# Reading a Nanobody Interface on an Antibiotic Biosynthesis Monooxygenase

The target is an antibiotic biosynthesis monooxygenase from an uncultured *Draconibacterium* species. The site poses a mixed chemical problem. One part is greasy and aromatic, with Y7, F9, L26, F30, W61, M79 and M86. Around it lie charged helix residues: the acids E62, E70 and E74, and the bases R76 and R80. A binder has to bury nonpolar side chains against the first group while keeping its own charges suitably paired with the second.

Target sequence: MMFSVIYSFQVKKGSEKLFEADWKELTKMFRDFAGGLGSRLHLAEENSYIAYAQWPNKKAWEEAGNKLPEEALEVRIRMRNSCEAMKTLHQLHLVEDMLVK

The binder is a nanobody, numbered here sequentially along the chain rather than by an antibody scheme.

Starting nanobody: EVQLVESGGGLVQPGGSLRLSCAASGVTFDTYTMGWFRQAPGKGREFVATHRVIGTTYRTNYADSVKGRFTISRDNAGNSVYLQMNSLRAEDTAVYYCLFHVVTKDDGPLGVDYWGQGTQVTVSS

Predicted structure:
Amino acid sequence: MMFSVIYSFQVKKGSEKLFEADWKELTKMFRDFAGGLGSRLHLAEENSYIAYAQWPNKKAWEEAGNKLPEEALEVRIRMRNSCEAMKTLHQLHLVEDMLVK
Amino acid sequence: EVQLVESGGGLVQPGGSLRLSCAASGVTFDTYTMGWFRQAPGKGREFVATHRVIGTTYRTNYADSVKGRFTISRDNAGNSVYLQMNSLRAEDTAVYYCLFHVVTKDDGPLGVDYWGQGTQVTVSS
């Protein structure tokens, strides 16, 4: 059963491009090493981002951070340093999918 | 809550050695990373070395600039890590910060970071 997560990021003024670059790098690592199914990053308000990420199941999401290569820790720290706050807003299980395929 | 106490910084001549220590308390995890980042004046925090505990085994990682000179180790009985710094150079001058990083179910795959207050290392003739 597909599992999805909604994240929020409050990004420090002036760090938006750095944040986006690090977010992309981490997302690629999650896909390449941890079974992630991809993510979309949205600008909601000035400096406020929402990400939607897909995973095969909740267990894959829970274990994903431990599957990344050792180099990922520096990227995680750098991305986090671009933010005033980061939060997991929702953990979601797919009930119905009516998106255009 | 994880708490970190650092020690071992100081002034040393080029070619000298120092040993940094970081003691962690409040650790309730079987898999976690401890390590060191450093920050020179006017620069961002730079990765130095990590020691990742995976149950009863571990993995280490080093920045290229310190390989062969620095060794990270862990005491067998506690949650302390040590950074042995040999053949010190002027460019090693920085504040060294202890890191504790863990991935938990509640915090997602980005995990949680705890930082020490930092210890100054100065390499100067």

In the starting model, the third binding loop (CDR3) does most of the work. The binder's P109 and L110 sit in the greasy area, V103 rests against the target's G65 and N66, and D113 forms a salt bridge with R80. From CDR2, R52 pairs with E70. No one has measured binding here: the structures and the rankings alike were computed by a model that predicts structures.

## K105R + G108R

The first candidate changed two CDR3 residues, K105 and G108, to arginine. It ranked lower than the starting design, which remained the best design so far. K105 had rested against the target's E62, and R105 held no steady contact. G108 had made only slight contact with W61, whereas R108 lay against W61 and E62 and formed a salt bridge with E62. Nearby, P109 lost A64 and picked up Y7, and the backbone hydrogen bond from L110 to R80 disappeared. Replacing glycine, the smallest residue, with a long arginine may have disturbed the neighboring loop more than the new charge pair repaid.

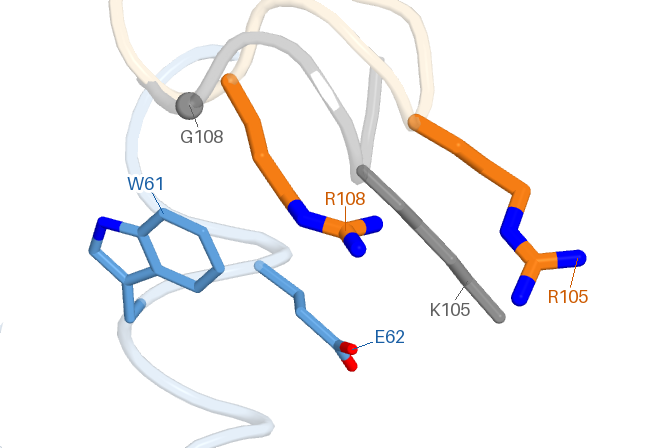
Close-up of G108R and K105R, with the old side chains in gray, the new ones in orange and the target's W61 and E62 in blue. Each close-up shows one of several predicted models, with close polar atoms joined by dashes; the text goes by what most predictions agree on, which may be fewer bonds.

## V103R + K105R + D113E

This candidate carried three changes in CDR3, and it ranked far lower than the starting design. V103 had covered G65 and N66. R103 turned to E62 instead, touching it and hydrogen-bonding to its backbone. R105 kept the lysine's contact with E62, and E113 kept the aspartate's salt bridge with R80. Elsewhere, L110 gained Y7 but lost F30 and M79. One plausible cost is the exchange of a nonpolar side chain for a charged one at 103, though three changes made together cannot be separated.

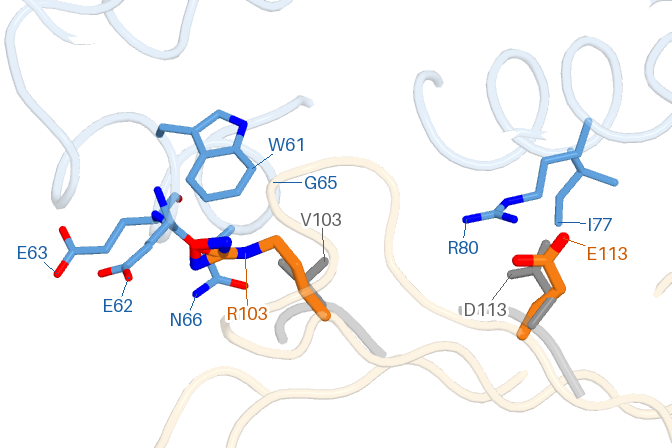
Close-up of V103R and D113E with the target's W61, E62, E63, G65, N66, I77 and R80.

## L99I + P109M

Here two nonpolar CDR3 residues were exchanged for other nonpolar ones. The candidate ranked about level with the starting design, so neither change was kept. L99 had sat on the target's L73, while I99 sat on I77. P109 had touched F30, W61 and A64, while M109 touched Y7 and F30. L110 lost its own contact with F30. The greasy character of both positions survived, which may be why the ranking hardly moved.

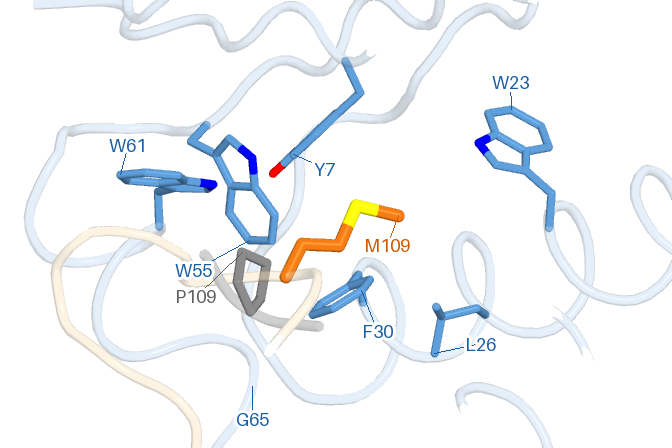
Close-up of P109M with the target's Y7, W23, L26, F30, W55, W61 and G65.

## V103F + D113P

This candidate put phenylalanine at 103 and proline at 113, both in CDR3. It ranked higher than the starting design and became the best design so far, so F103 and P113 were carried forward. F103 kept the valine's contacts with G65 and N66 and added R76. P113 could no longer form the aspartate's salt bridge with R80, but it still rested against that residue. The loop shifted too: P109 gained a backbone hydrogen bond to R76 and L110 gained Y7, while L110 lost M79 and its backbone bond to R80, and H101 lost its hydrogen bond to R76. The larger aromatic surface of F103 may have helped, but the pair was tested together and the credit cannot be divided.

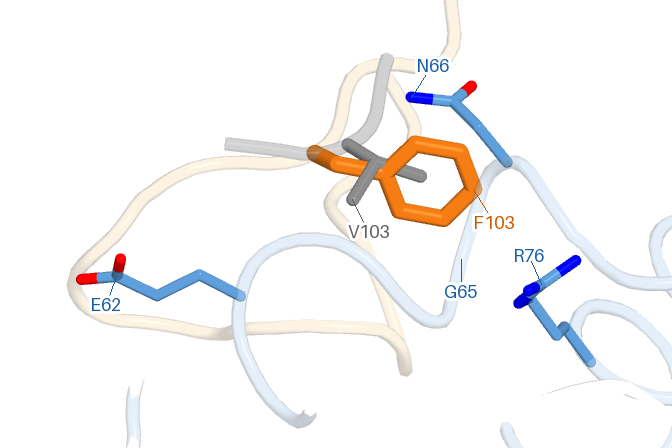
Close-up of V103F with the target's E62, G65, N66 and R76.

## F103V + V112A

Valine returned at 103 in this candidate, and V112 was trimmed to alanine. It ranked lower than the best design so far. V103 still covered G65 and N66 but no longer reached R76. At 112, both the old and the new side chain made only marginal contact with R80. Some contacts appeared elsewhere: R52 hydrogen-bonded to the backbone of L68, and L110 touched R76 and M79 while giving up Y7. The smaller side chain at 103 may have left less surface covered, although the alanine could also have contributed.

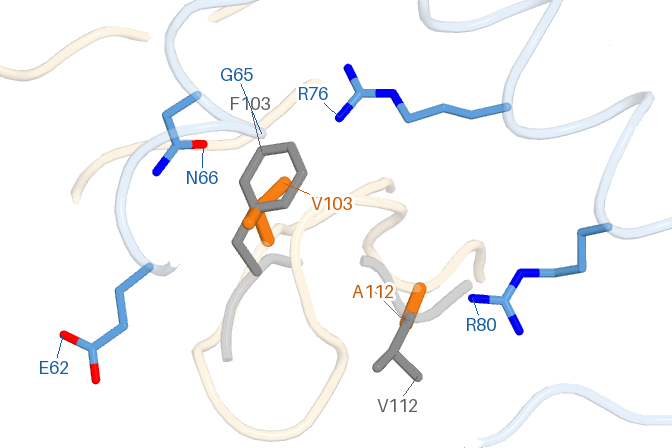
Close-up of F103V and V112A with the target's E62, G65, N66, R76 and R80.

## T50L + F103V

This candidate paired the same valine at 103 with a CDR2 change, T50L. It too ranked lower than the best design so far. L50 did gain surface, lying against E70 and L73 where T50 had only grazed L73. But the salt bridge from the binder's R52 to E70 was lost, as was N61's contact with E70, and V103 again fell short of R76. L110 once more exchanged Y7 for R76 and M79. Losing the charge pair at E70 is a likely part of the cost, since greasy contact with an acid is a poor substitute for an opposite charge.

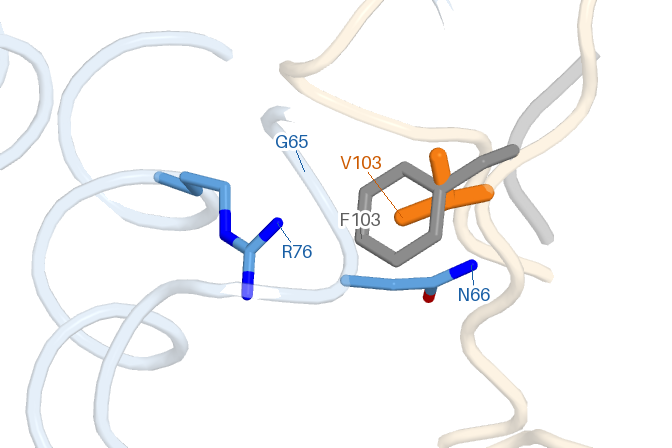
Close-up of F103V with the target's G65, N66 and R76.

## H101Y + P109D

Two CDR3 residues gained new polar groups in this candidate, which ranked lower than the best design so far. On paper it gained a good deal. Y101 kept L73, added R76 and hydrogen-bonded to R80. D109 hydrogen-bonded to Y7 and W61, touched F30 and W55 as well, and kept the backbone bond to R76, losing only A64. D107 also formed a hydrogen bond to T88. Placing a charged aspartate among aromatic residues probably carries a burial cost that those hydrogen bonds did not cover. A longer list of contacts is not automatically a better interface.

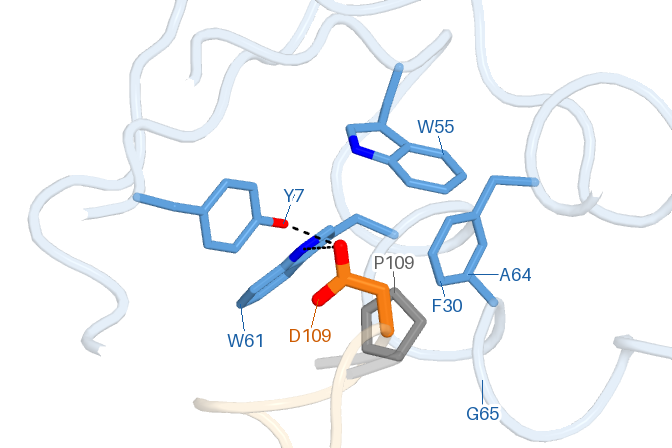
Close-up of P109D with the target's Y7, F30, W55, W61, A64 and G65.

## L99Y + L110V + G111A

This candidate changed three CDR3 residues, and it ranked far lower than the best design so far. Before the changes, L99 covered L73 and I77, L110 covered Y7 and F30, and G111 made a backbone hydrogen bond to R80. Afterward the model could not place any of the three new residues with confidence. There are therefore no new contacts to interpret, and the drop cannot be assigned to one change.

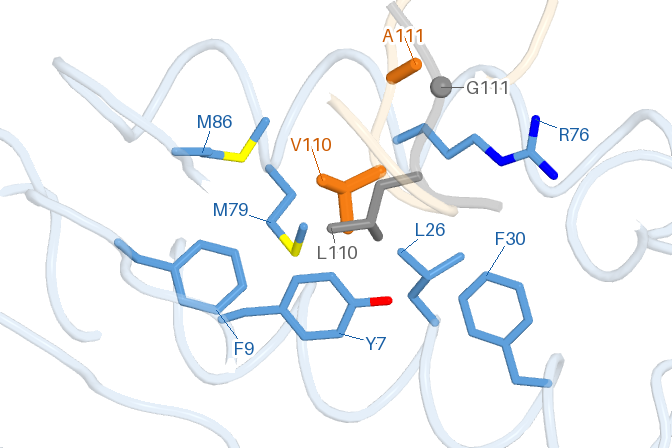
Close-up of L110V and G111A with the target's Y7, F9, L26, F30, R76, M79 and M86.

## R52H + L99M + D107N

One CDR2 change and two CDR3 changes made up this candidate. It ranked far lower than the best design so far. R52 had formed a salt bridge with the target's E70. H52 only rested against that acid and hydrogen-bonded to the backbone of L68. M99 kept L73 but lost I77, and N107, like D107 before it, made only fleeting contact with T88. F47 and K105 also lost their contacts with E74 and E62. Arginine carries a full positive charge that histidine mostly lacks near neutral pH, so the weakened pairing with E70 may account for part of the fall.

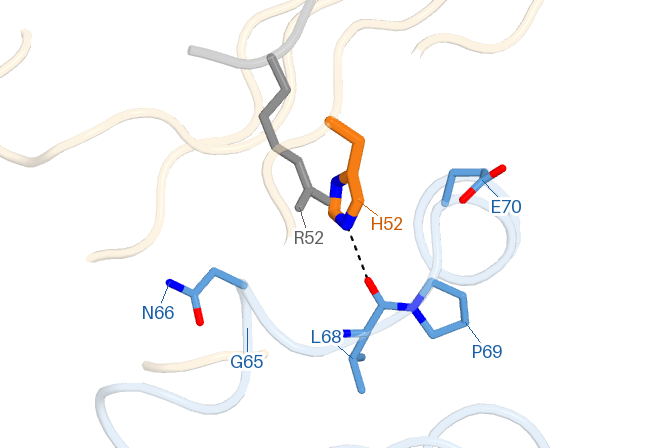
Close-up of R52H with the target's G65, N66, L68, P69 and E70.

## F103M + D106G + G111Y

Three CDR3 positions changed at once in this candidate, which ranked far lower than the best design so far. F103 had covered G65, N66 and R76, G111 had made its backbone hydrogen bond to R80, and D106 had only brushed W61, T88 and Q91. None of the replacements was placed reliably in the model. The contacts thus offer no explanation, and no single change can be blamed.

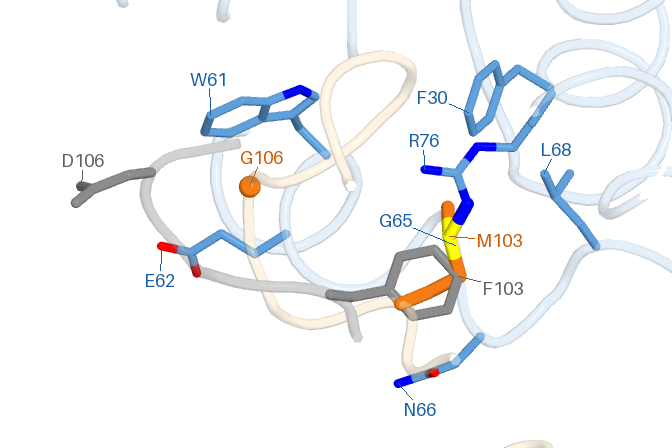
Close-up of F103M and D106G with the target's F30, W61, E62, G65, N66, L68 and R76.

## F103V + D106G + P113D

This candidate restored the starting residues at 103 and 113 and added glycine at 106. It ranked lower than the best design so far. V103 lost R76, and G106 had no lasting contact. D113, by contrast, formed salt bridges with both R76 and R80. H101 touched and hydrogen-bonded to R76, and L110 took over the backbone bond to R76 that P109 gave up, while losing Y7. The added charge pairing evidently did not offset everything else, perhaps because the smaller V103 covered less of the target.

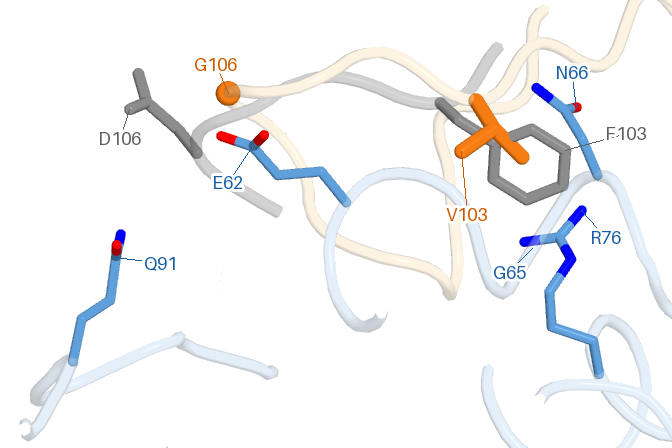
Close-up of F103V and D106G with the target's E62, G65, N66, R76 and Q91.

## R52N + L110Y

In this candidate CDR2 lost an arginine and CDR3 gained a tyrosine. It ranked lower than the best design so far. Y110 made many contacts, spreading over Y7, F9, L26, F30, M79 and M86, where L110 had covered Y7 and F30. N52, however, barely met E70, so the salt bridge was gone. N61 lost E70 and F103 lost N66. An uncharged asparagine cannot replace arginine's charge pairing, which may have outweighed the tyrosine's gains; the tyrosine was never tested alone.

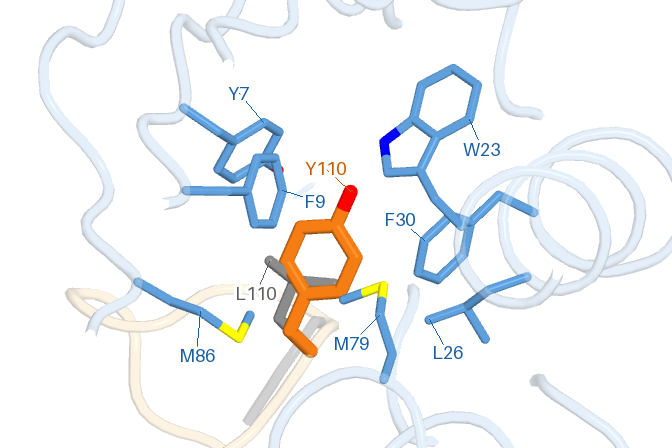
Close-up of L110Y with the target's Y7, F9, W23, L26, F30, M79 and M86.

## R59N + L110D + V112D

This candidate removed a positive charge from CDR2 and put two negative ones into CDR3. It ranked far lower than the best design so far. R59 had been paired with the target's E70, L110 had been buried against Y7 and F30, and V112 had scarcely met R80. No new residue received a trustworthy position. A charged aspartate is a poor match for the greasy surroundings of 110, which may have contributed, but the other two changes could have as well.

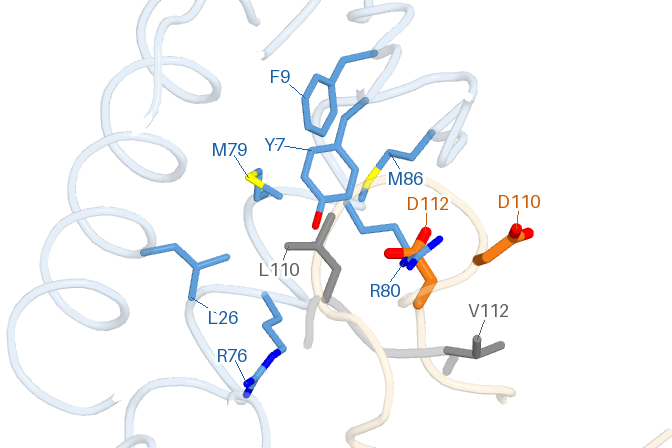
Close-up of L110D and V112D, laid onto the earlier design's pose, with the target's Y7, F9, L26, R76, M79, R80 and M86.

## L110Q + P113D

Glutamine replaced L110 here, and aspartate returned at 113. The candidate ranked far lower than the best design so far. Q110 touched Y7 and M86 but lost F30, while its backbone hydrogen-bonded to R76 and R80. D113 formed salt bridges with the same two arginines, and F103 lost its contact with R76. Polar glutamine probably suits this nonpolar spot less well than leucine, and the extra pairing around it did not rescue the ranking.

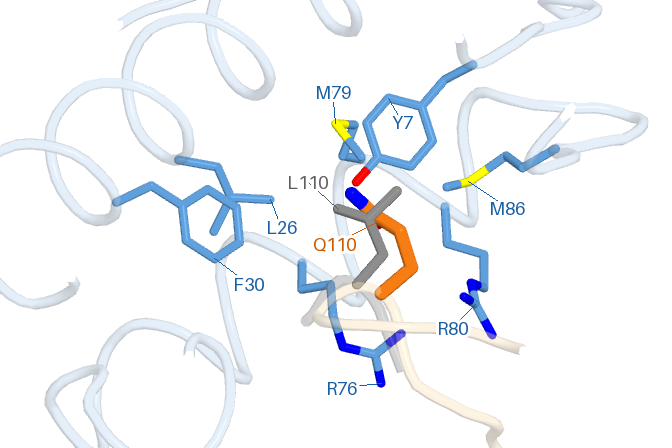
Close-up of L110Q with the target's Y7, L26, F30, R76, M79, R80 and M86.

## T31S + D106E + D107L

This candidate made a small trim in CDR1 and two changes in CDR3. It ranked higher and became the best design so far, so S31, E106 and L107 were carried forward alongside F103 and P113. S31, like T31, made only minor contact with N66. E106 gained a backbone hydrogen bond to T88, and L107 settled against K87, where D107 had only skimmed W61 and T88. F37 added E74, I54 added N66 and L110 added F9, while K105 let go of E62. Leucine's nonpolar surface may suit the chain of K87, but the three changes arrived together and share the credit.

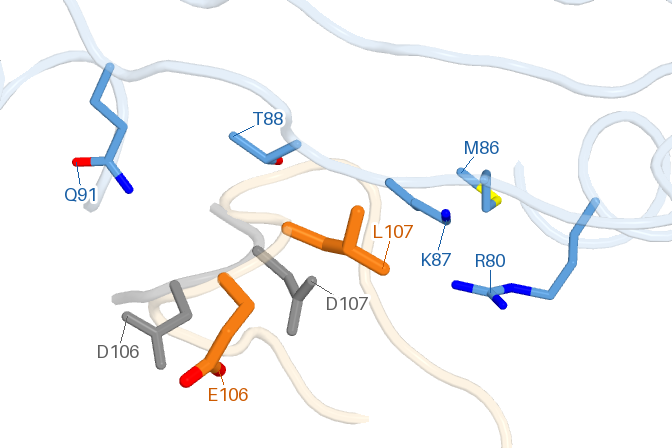
Close-up of D107L and D106E with the target's R80, M86, K87, T88 and Q91.

## D30S + H101F + F103P

One CDR1 change joined two in CDR3, and the candidate ranked far lower than the best design so far. F101 kept L73 and added R76 and I77. P103 lost every steady contact that F103 had made with G65, N66 and R76. R52 and I54 also came away from N66, though R52 remained in the interface. Residue 30 had no steady target contact before or after, so its part in the result cannot be read from the contacts.

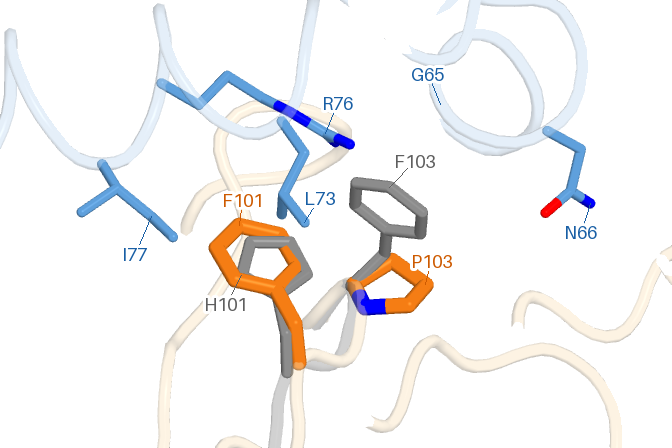
Close-up of H101F and F103P with the target's G65, N66, L73, R76 and I77.

## H101F + F103P

The same two CDR3 changes were made here, with D30 left in place. This candidate ranked about level with the best design so far, and neither change was adopted. F101 again covered L73, R76 and I77, and P103 again held nothing steadily. S31 hydrogen-bonded to N66, L107 added M86, and R52 lost its packing against N66. The added aromatic surface at 101 may have balanced the loss at 103. Because the previous candidate differed only by D30S, that change accounts for its much lower ranking in this background, although the contacts do not say why.

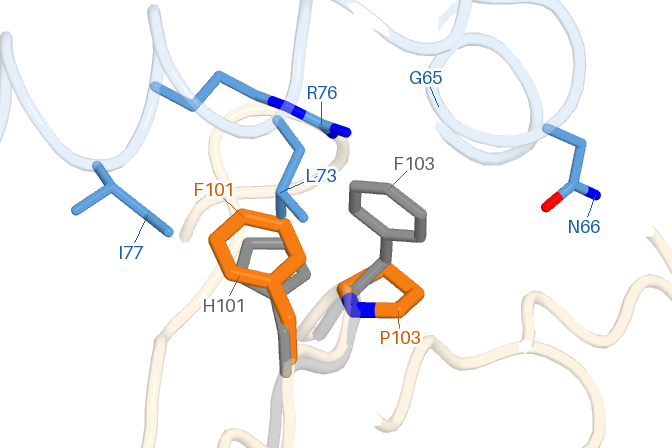
Close-up of H101F and F103P, without D30S, with the target's G65, N66, L73, R76 and I77.

## The final design

The best design overall was the one carrying V103F, D113P, T31S, D106E and D107L. It ranked far higher than the starting nanobody, and its interface was predicted with confidence.

Final nanobody: EVQLVESGGGLVQPGGSLRLSCAASGVTFDSYTMGWFRQAPGKGREFVATHRVIGTTYRTNYADSVKGRFTISRDNAGNSVYLQMNSLRAEDTAVYYCLFHVFTKELGPLGVPYWGQGTQVTVSS

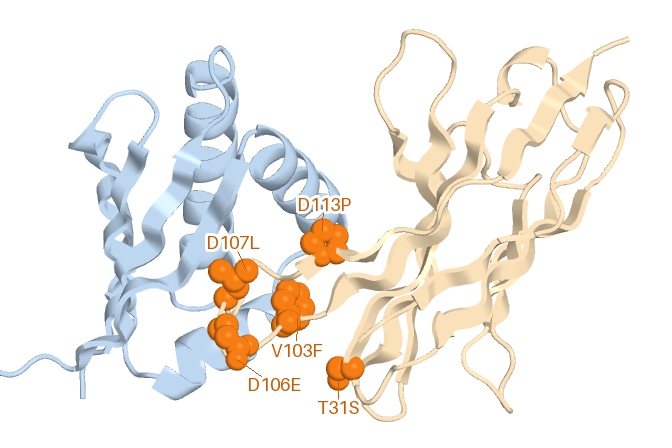
The whole final complex, with the target in pale blue, the binder in pale orange and the side chains that differ from the start as orange spheres.

## What this target wants from a binder

The predictions favor a nonpolar center in CDR3. Leucine at 110, among Y7, F9, F30 and M86, was never improved on: valine, tyrosine, aspartate and glutamine all ranked lower, though always with other changes. Position 109 tolerated proline or methionine, while aspartate appeared in a lower-ranked candidate. Position 99 looks similar, with leucine and isoleucine faring better than tyrosine or methionine in their respective combinations.

At 103, phenylalanine covers G65, N66 and R76, and valine ranked lower in all three combinations that restored it. The preference is not absolute, since proline held level when H101F came with it. Arginine there is best avoided.

Positive charge facing E70 also seems worth keeping. Candidates that replaced R52 or R59 all ranked lower, again in company. By contrast, a salt bridge to R80 was not essential: proline at 113 belongs to the best design, and both candidates that brought aspartate back ranked lower.

Near T88 and K87, glutamate at 106 and leucine at 107 are favored as a set with S31. Glycine at 111 is the safer choice, as both replacements fell far, and D30 deserves to stay even without a visible contact. The broader lesson is to fit greasy side chains to the greasy center, keep arginine opposite E70, and not mistake additional polar contacts for stronger predicted binding.